Target, a WGR domain-containing protein from an unclassified Sphingopyxis (possibly one domain of it): MGSIEKYLTSPNDQEQVVISKRDDATFTFQRRWRDGTGWGPLGPECGIYDSALTAETEAMQQVPWMAKLRQ

Starting nanobody, numbered sequentially along the chain: DVQLVESGGGLVQPGGSLRLSCAASGDTSNIFGRGWYRQAPGKQRELVATIFRSGRIYYADSVKGRFTISRDNAKNTVYLQMNSLRPEDTAVYYCNALVLLSPSDAIRYWGQGTLVTVSS

Here is the predicted structure of the unmutated complex.
């Protein structure tokens, strides 16, 4: 099945972006939020990309807390 | 719609080589990626190789170093050069095209398949 490439966690530890490789060698990102001490379910796939780097770059443009990091 | 036609399959001895071709026709301007899958009897269809519009290429671990995917954009054709063939490469090989309908939505077109048999 698919595999997780990278987890990116918000500074306040309340949200996470998950970069995933799909079974067809395309990539996507999904968002999830804290649910108590654990993580809630993964949200919908946000885009179809040809690399993990492209997926992360797109997440940095779409996800507010990521857009503010290192910028 | 996209139509895909494979050719080049056949019977070959272990250690031999074959070159598969996949010609695309129809509405080919929005193809995001093209690739090859294979299905051996009794097994699930598996990804073999993909070449994306960007030029990025993926190979399954089982074929790295032996198979090479390439394309000729003038002919709308994608190739799979298969070297050092083994009996476990025996399968029906399907080409495919991935077309993005939106940033988050895609459709995949398939060819009819071409049989590759690797046997003494």
């Amino acid at each position: 099945m698919g595999s997780i490439e990278k987890y990116l966690t918000s500074p306040n530890d309340q949200e996470q972006v998950v970069i995933s490789k799909r079974d067809d060698a395309t990539f996507t990102f999904q968002r999830r939020w804290r649910d108590g001490t654990g993580w809630g379910p993964l949200g919908p796939e946000c885009g179809i990309y040809d690399s993990a780097l492209t997926a992360e770059t797109e997440a940095m443009q779409q996800v507010p807390w990521m857009a503010k990091l290192r910028q | 719609d996209v139509q895909l036609v494979e050719s080049g399959g056949g019977l070959v001895q272990p250690g031999g080589s074959l070159r598969l071709s996949c010609a695309a026709s129809g509405d080919t301007s929005n193809i995001f990626g093209r690739g090859w899958y294979r299905q051996a009897p009794g097994k699930q269809r598996e990804l073999v190789a993909t070449i994306f519009r960007s030029g990025r290429i993926y190979y399954a671990d089982s074929v790295k170093g032996r198979f090479t995917i390439s394309r000729d954009n003038a002919k709308n054709t994608v190739y799979l050069q298969m070297n050092s063939l083994r009996p476990e490469d025996t399968a029906v090989y399907y080409c495919n095209a991935l077309v993005l309908l939106s940033p988050s939505d895609a459709i995949r077109y398939w060819g009819q398949g071409t049989l590759v048999t690797v046997s003494s």

All structures, and all judgments of whether binding rose, fell or held, were computed rather than measured.

## Trial 1

R56F+Y58T+R108H was evaluated, and the result was a far looser predicted binder than the parent, initially the starting nanobody. No reliable pose emerged. In the parent, CDR2 Arg56 hydrogen-bonded to the backbone of target Asp50, Tyr58 lay against target Lys21 and Ala25, and CDR3 Arg108 formed a salt bridge with target Asp24. Losing both arginines probably weakened the hold on this acidic surface.

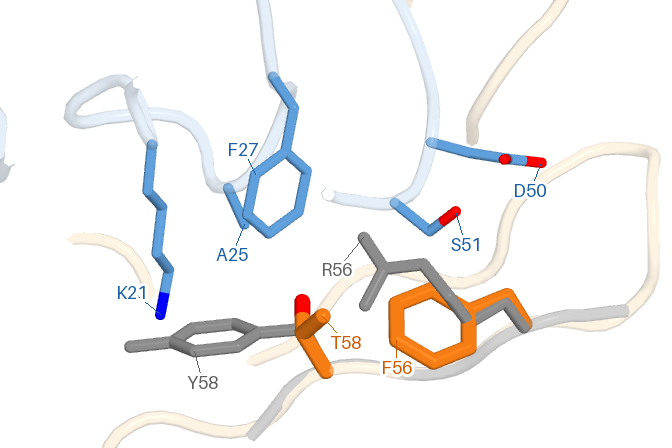
R56F+Y58T overlaid on the parent's pose, with old side chains gray, new ones orange, and target residues, including Lys21, Ala25 and Asp50, blue. Each close-up shows one of several predicted models, with close polar atoms joined by dashes; the text follows the consensus of the predictions, so the two can differ.

## Trial 2

The binder bearing L100W+S104W+D105L was predicted to stick far worse than the parent. Its placement was uncertain. In CDR3, Leu100 had rested on target Ile48, Asp105 had grazed it, and Ser104 had hydrogen-bonded to the backbone of target Gly47. Two tryptophans may have crowded this spot.

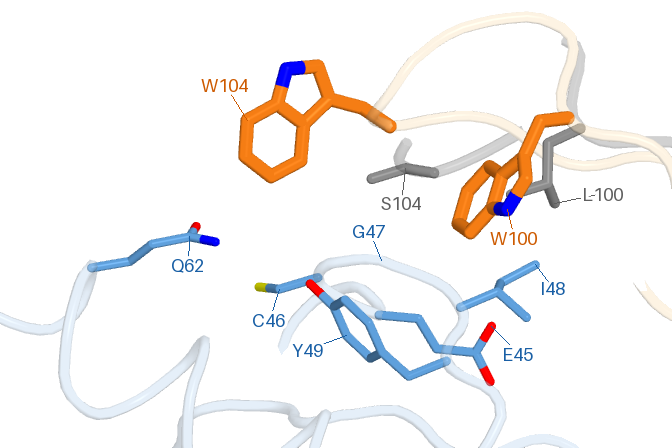
L100W+S104W near target Gly47 and Ile48.

## Trial 3

The Y58D+S102T+P103R variant was predicted to associate more readily than the parent, and replaced it. Asp58 formed a salt bridge with target Lys21, where tyrosine had only packed, and still touched target Ala25. That charge pairing was a plausible, though not isolated, source of the gain.

Arg103 kept proline's backbone-to-backbone hydrogen bond with target Ile48, while position 102 still made no stable contact. Binder Phe52 and Arg56 gained packing on target Ala25 and Phe27, respectively.

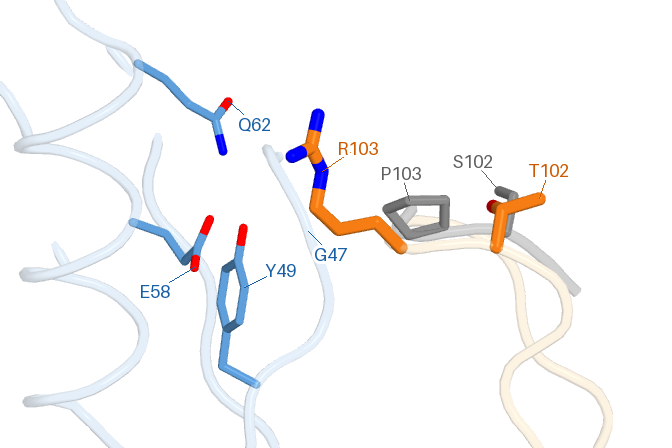
S102T+P103R near target Gly47, Tyr49 and Gln62.

## Trial 4

With L100A+R103L+S104G, the modelled binder was far looser than the parent and had no dependable pose. Alanine offered less surface than Leu100 to target Ile48, and glycine lacked the Ser104 hydroxyl, so both changes may have loosened CDR3. Leucine could in principle have kept Arg103's backbone bond.

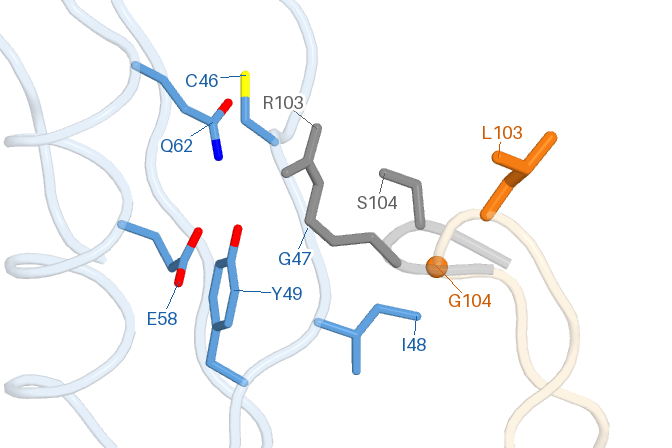
R103L+S104G overlaid on the parent's pose, near target Gly47 and Ile48.

## Trial 5

The binder carrying L98M+L100F+R108P was expected to stick far worse than the parent. It could not be placed reliably. Leu98 had only brushed target Thr26, so the likelier costs were exchanging Leu100 for a rigid ring at target Ile48 and removing Arg108's salt bridge with target Asp24.

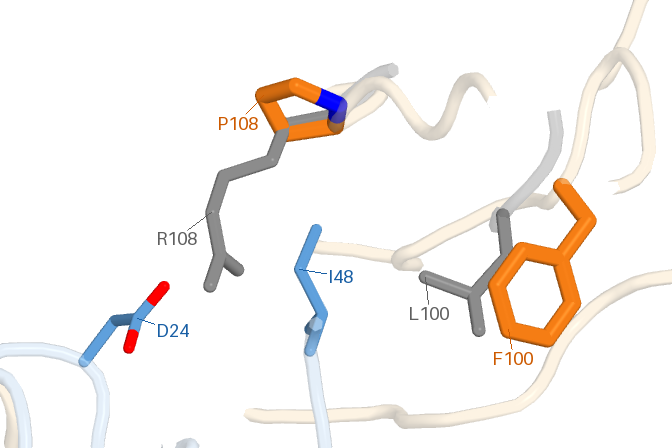
L100F+R108P overlaid on the parent's pose, beside target Asp24 and Ile48.

## Trial 6

The F52L+D58R+L98F variant associated far less readily than the parent in the prediction, without a clear pose. Phe52 had spanned target Ala25, Thr26 and Asp50, a broad patch for leucine to cover. Arginine at 58 also put a positive charge where target Lys21 would probably repel it.

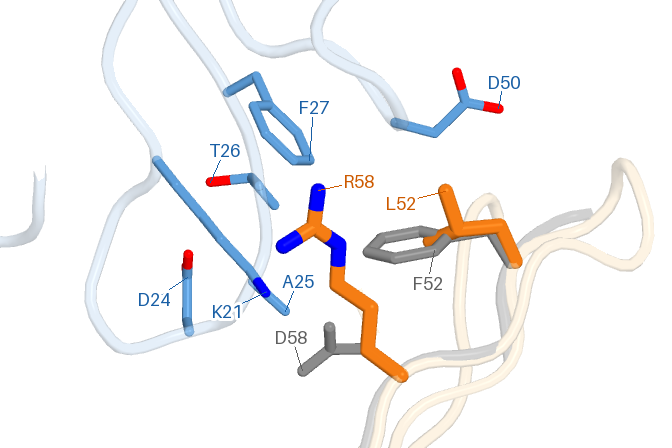
F52L+D58R overlaid on the parent's pose, near target Lys21, Thr26 and Asp50.

## Trial 7

F52L+S54N+S104P gave a far looser predicted binder than the parent. No trustworthy pose was found. Besides losing the Phe52 ring, the binder lost two serines: Ser54 had hydrogen-bonded to target Asp50, and Ser104 to target Gly47. Asparagine may have fitted poorly, and proline cannot donate a hydrogen bond.

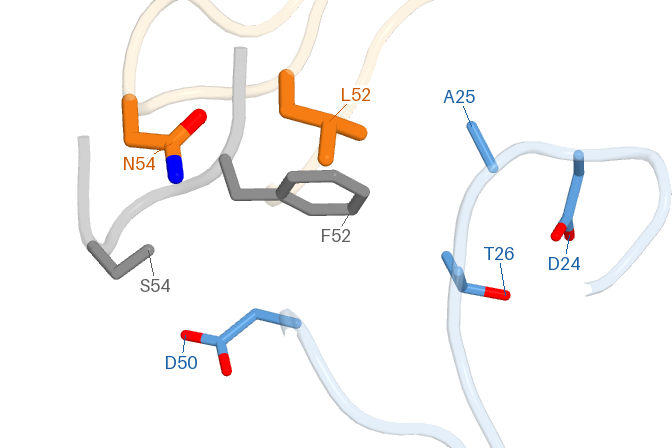
F52L+S54N near target Thr26 and Asp50.

## Trial 8

The binder bearing T50I+D58M+S104L was computed to stick far worse than the parent, with its position unresolved. Thr50 had only grazed target Ala25. More probably, the cost came from nonpolar side chains that could replace neither Asp58's salt bridge to target Lys21 nor Ser104's bond to target Gly47.

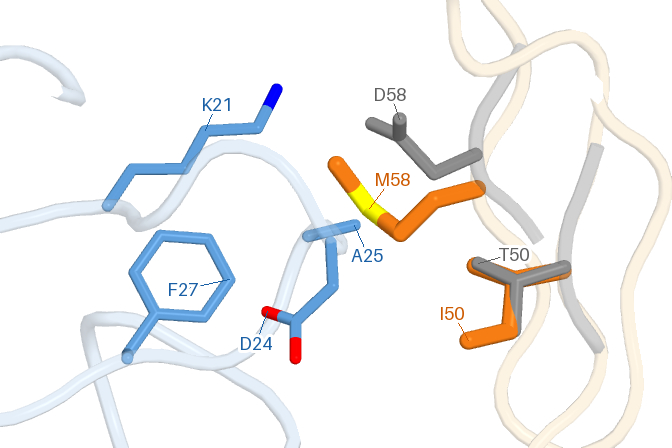
T50I+D58M near target Lys21 and Ala25.

## Trial 9

The S54L+S104K+R108H variant was predicted to associate far less readily than the parent. It adopted another pose, in which the mutated positions no longer bonded to target Asp50, Gly47 or Asp24. Leu54 had no stable partner, and Lys104 brushed target Pro41. His108 hydrogen-bonded to the backbone of target Leu42 and packed on target Gly43 and Pro44, apparently poor compensation.

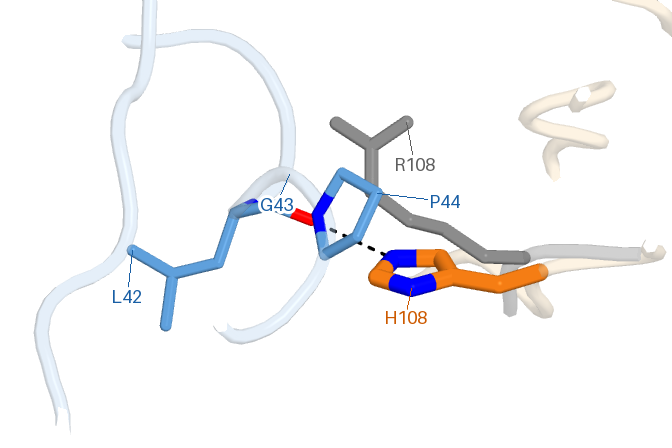
R108H beside target Leu42, Gly43 and Pro44, with the parent overlaid on the variant's pose.

## Trial 10

G33L+D105S+A106G gave a tighter predicted binder than the parent and was carried forward. In CDR1, Leu33 lightly touched target Thr26, where glycine had made no stable contact, and Phe32 gained packing on target Ile48. Positions 105 and 106 still only grazed that isoleucine, and binder Arg56 lost contact with target Phe27. These small shifts did not clearly explain the gain, though removing Asp105's charge may have suited an acidic target.

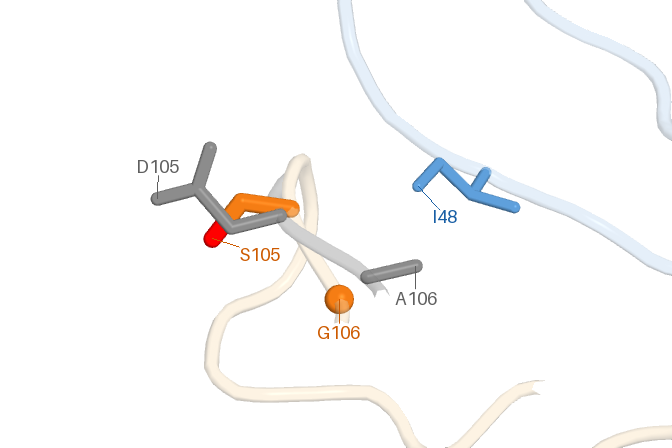
D105S+A106G beside target Ile48.

## Trial 11

The binder bearing R34M+R56I+S104D was predicted to stick better than the parent, and became the new one. Asp104 kept serine's hydrogen bond to the backbone of target Gly47, and position 34 remained without a stable contact. Ile56 still packed on target Asp50, but lost arginine's backbone bond there and its contact with target Ser51. That bond was therefore dispensable in this combination.

Framework Leu47 picked up target Ala25 as binder Phe52 let go of it. The contacts left the improvement largely unexplained.

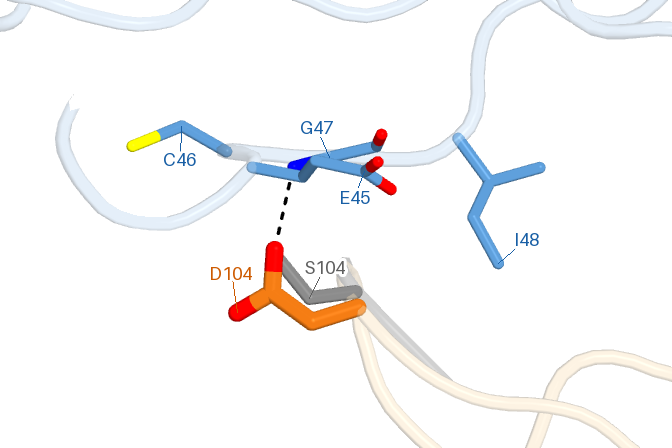
S104D near target Cys46, Gly47 and Ile48.

## Trial 12

The T50I+F52N+D58W variant was expected to associate far less readily than the parent, and had no convincing pose. Small, polar asparagine probably could not reproduce Phe52's packing on target Thr26 and Asp50. Tryptophan removed the charge facing target Lys21 and, with Ile50, added bulk near target Ala25.

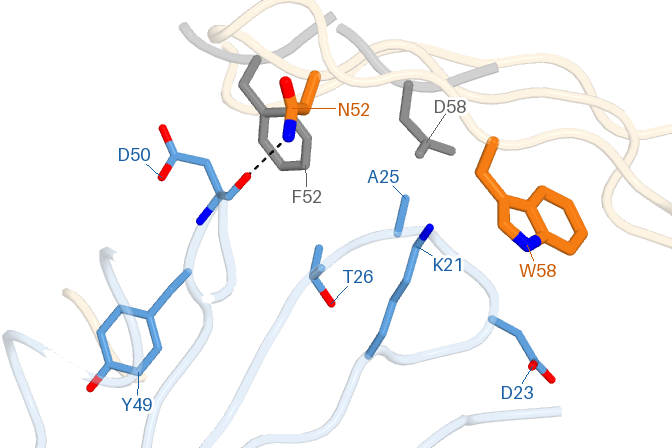
F52N+D58W near target Lys21, Thr26 and Asp50.

## Trial 13

With I56R+D58Y+D104N, the predicted binder was looser than the parent. Arg56 regained its bond to the backbone of target Asp50, and Asn104 kept the bond to target Gly47. However, Tyr58 merely packed on target Lys21 and Ala25, and binder Leu47 lost the latter contact. Together with trial 3, this suggested that the salt bridge at 58 mattered, although neither trial isolated it.

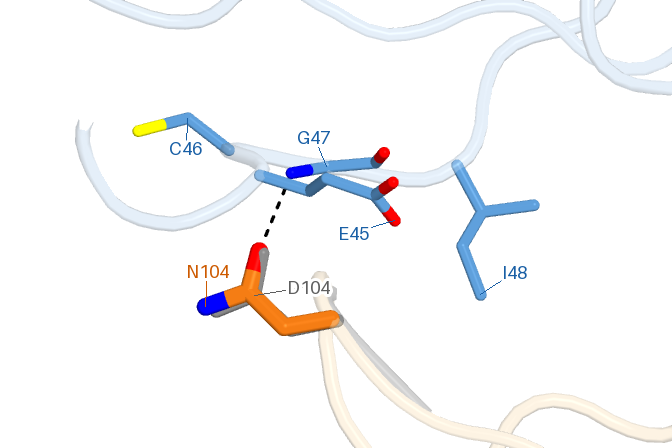
D104N near target Gly47 and Ile48.

## Trial 14

The binder carrying R103N+D104S+R108S was modelled as sticking far worse than the parent. Its pose shifted, and these residues traded bonds to target Ile48, Gly47 and Asp24 for glancing contacts with target Trp39, Gly40, Pro41 and Pro44. Ser104 had served in earlier parents, and position 103 had bonded through its backbone, so losing Arg108 was the likeliest cause.

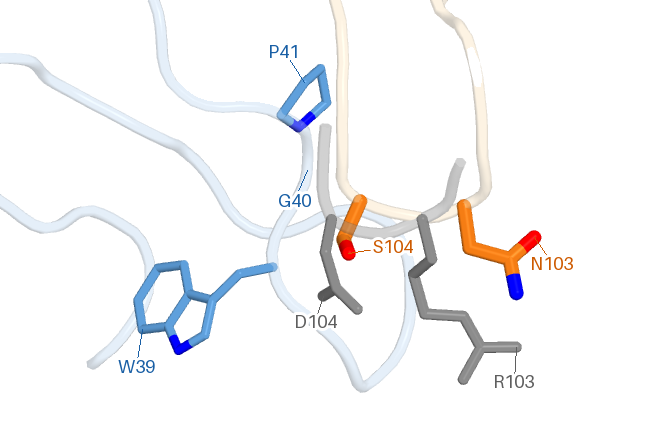
R103N+D104S near target Trp39, Gly40 and Pro41, with the parent overlaid on the variant's pose.

## Trial 15

The L33R+S54A+G106I variant was computed to associate far less readily than the parent. Its placement was unreliable. Alanine removed the Ser54 hydroxyl that had bonded to target Asp50. Leu33 and Gly106 had only skimmed target Thr26 and Ile48, respectively, but larger side chains may not have fitted there.

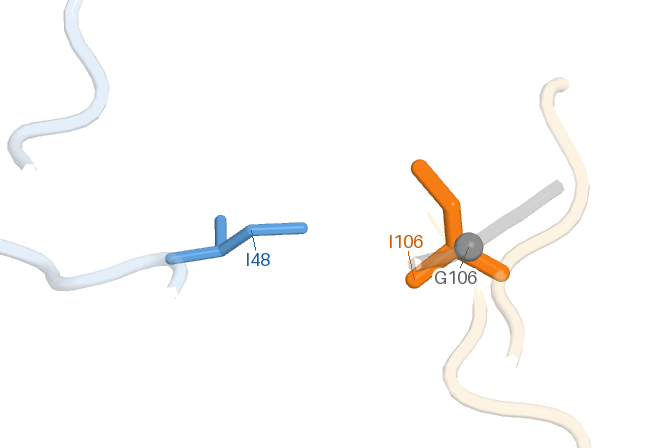
G106I overlaid on the parent's pose, beside target Ile48.

## Trial 16

D58E+L98F+L100F gave a far looser predicted binder than the parent, with no settled pose. Glutamate kept the charge facing target Lys21 but lengthened the side chain. The two rings may have crowded target Ile48, which both leucines had touched, so glutamate itself could not be blamed.

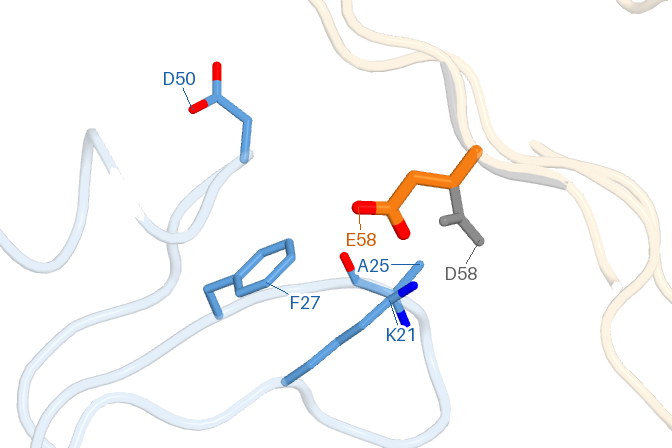
D58E overlaid on the parent's pose, near target Lys21 and Ala25.

## Trial 17

The binder bearing L33P+D58I+G106V was predicted to stick far worse than the parent. No clear pose emerged. Isoleucine could not preserve Asp58's salt bridge with target Lys21. Proline may also have distorted CDR1, and valine may have crowded CDR3 beside target Ile48.

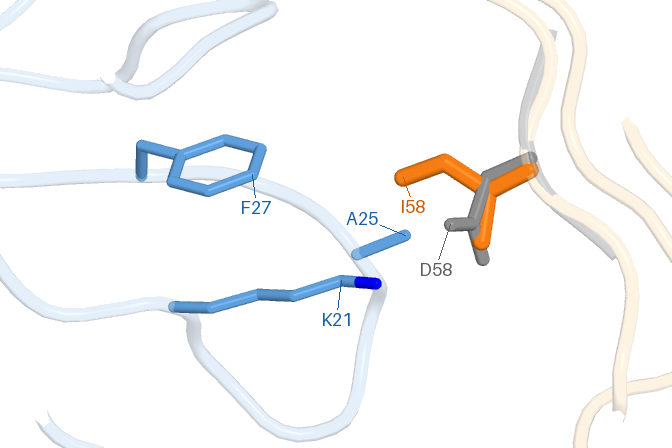
D58I overlaid on the parent's pose, near target Lys21 and Ala25.

## Trial 18

The F32I+I56F+D104E variant was expected to associate far less readily than the parent, and lacked a reliable pose. Phe32 had covered target Ile48, Tyr49 and Asp50, probably more than isoleucine could. Phenylalanine may have fitted less well than Ile56 against target Asp50, and glutamate may have been too long for Asp104's bond to target Gly47.

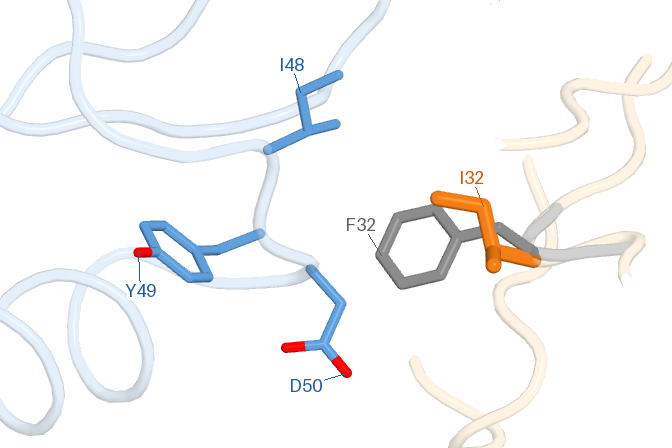
F32I overlaid on the parent's pose, beside target Ile48, Tyr49 and Asp50.

## Final design and target preferences

The best design came from trial 11 and included the mutations from trials 3 and 10. It was predicted to bind far better than the starting nanobody, with a confidently modelled interface.

Final sequence: DVQLVESGGGLVQPGGSLRLSCAASGDTSNIFLMGWYRQAPGKQRELVATIFRSGIIDYADSVKGRFTISRDNAKNTVYLQMNSLRPEDTAVYYCNALVLLTRDSGIRYWGQGTLVTVSS

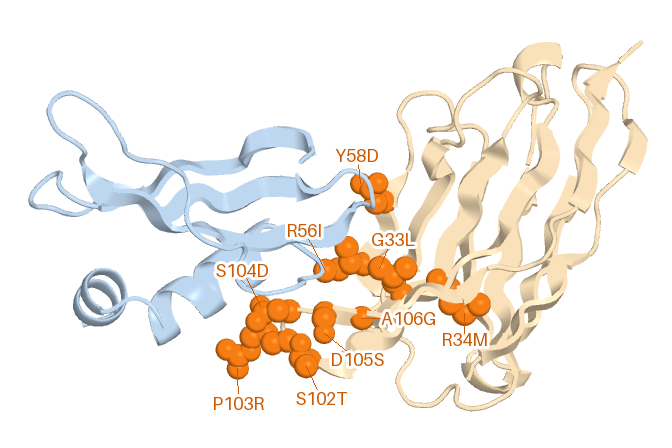
The final complex, with the target pale blue, the binder pale orange, and side chains differing from the start as orange spheres.

Every trial changed three residues, so individual preferences remained inferences. The predictions favored packing on the target's Ile48 to Asp50 stretch and Thr26, supplied by aromatic Phe32 and Phe52 and aliphatic Leu100 and Ile56. Framework Leu47 added contact with target Asp24 and Ala25. They also favored two charge pairs: binder Asp58 with target Lys21, and binder Arg108 with target Asp24.

Short polar side chains suited the hydrogen bonds: Ser54 to target Asp50, and aspartate or serine at 104 to the backbone of target Gly47. Binder position 103 bonded to target Ile48 through its backbone, as either proline or arginine.

The predictions disfavored combinations that removed either charge pair, replaced Phe32, Phe52, Ser54 or Leu100, put phenylalanine at 56 or 98, or placed long or bulky side chains at 104 or 106.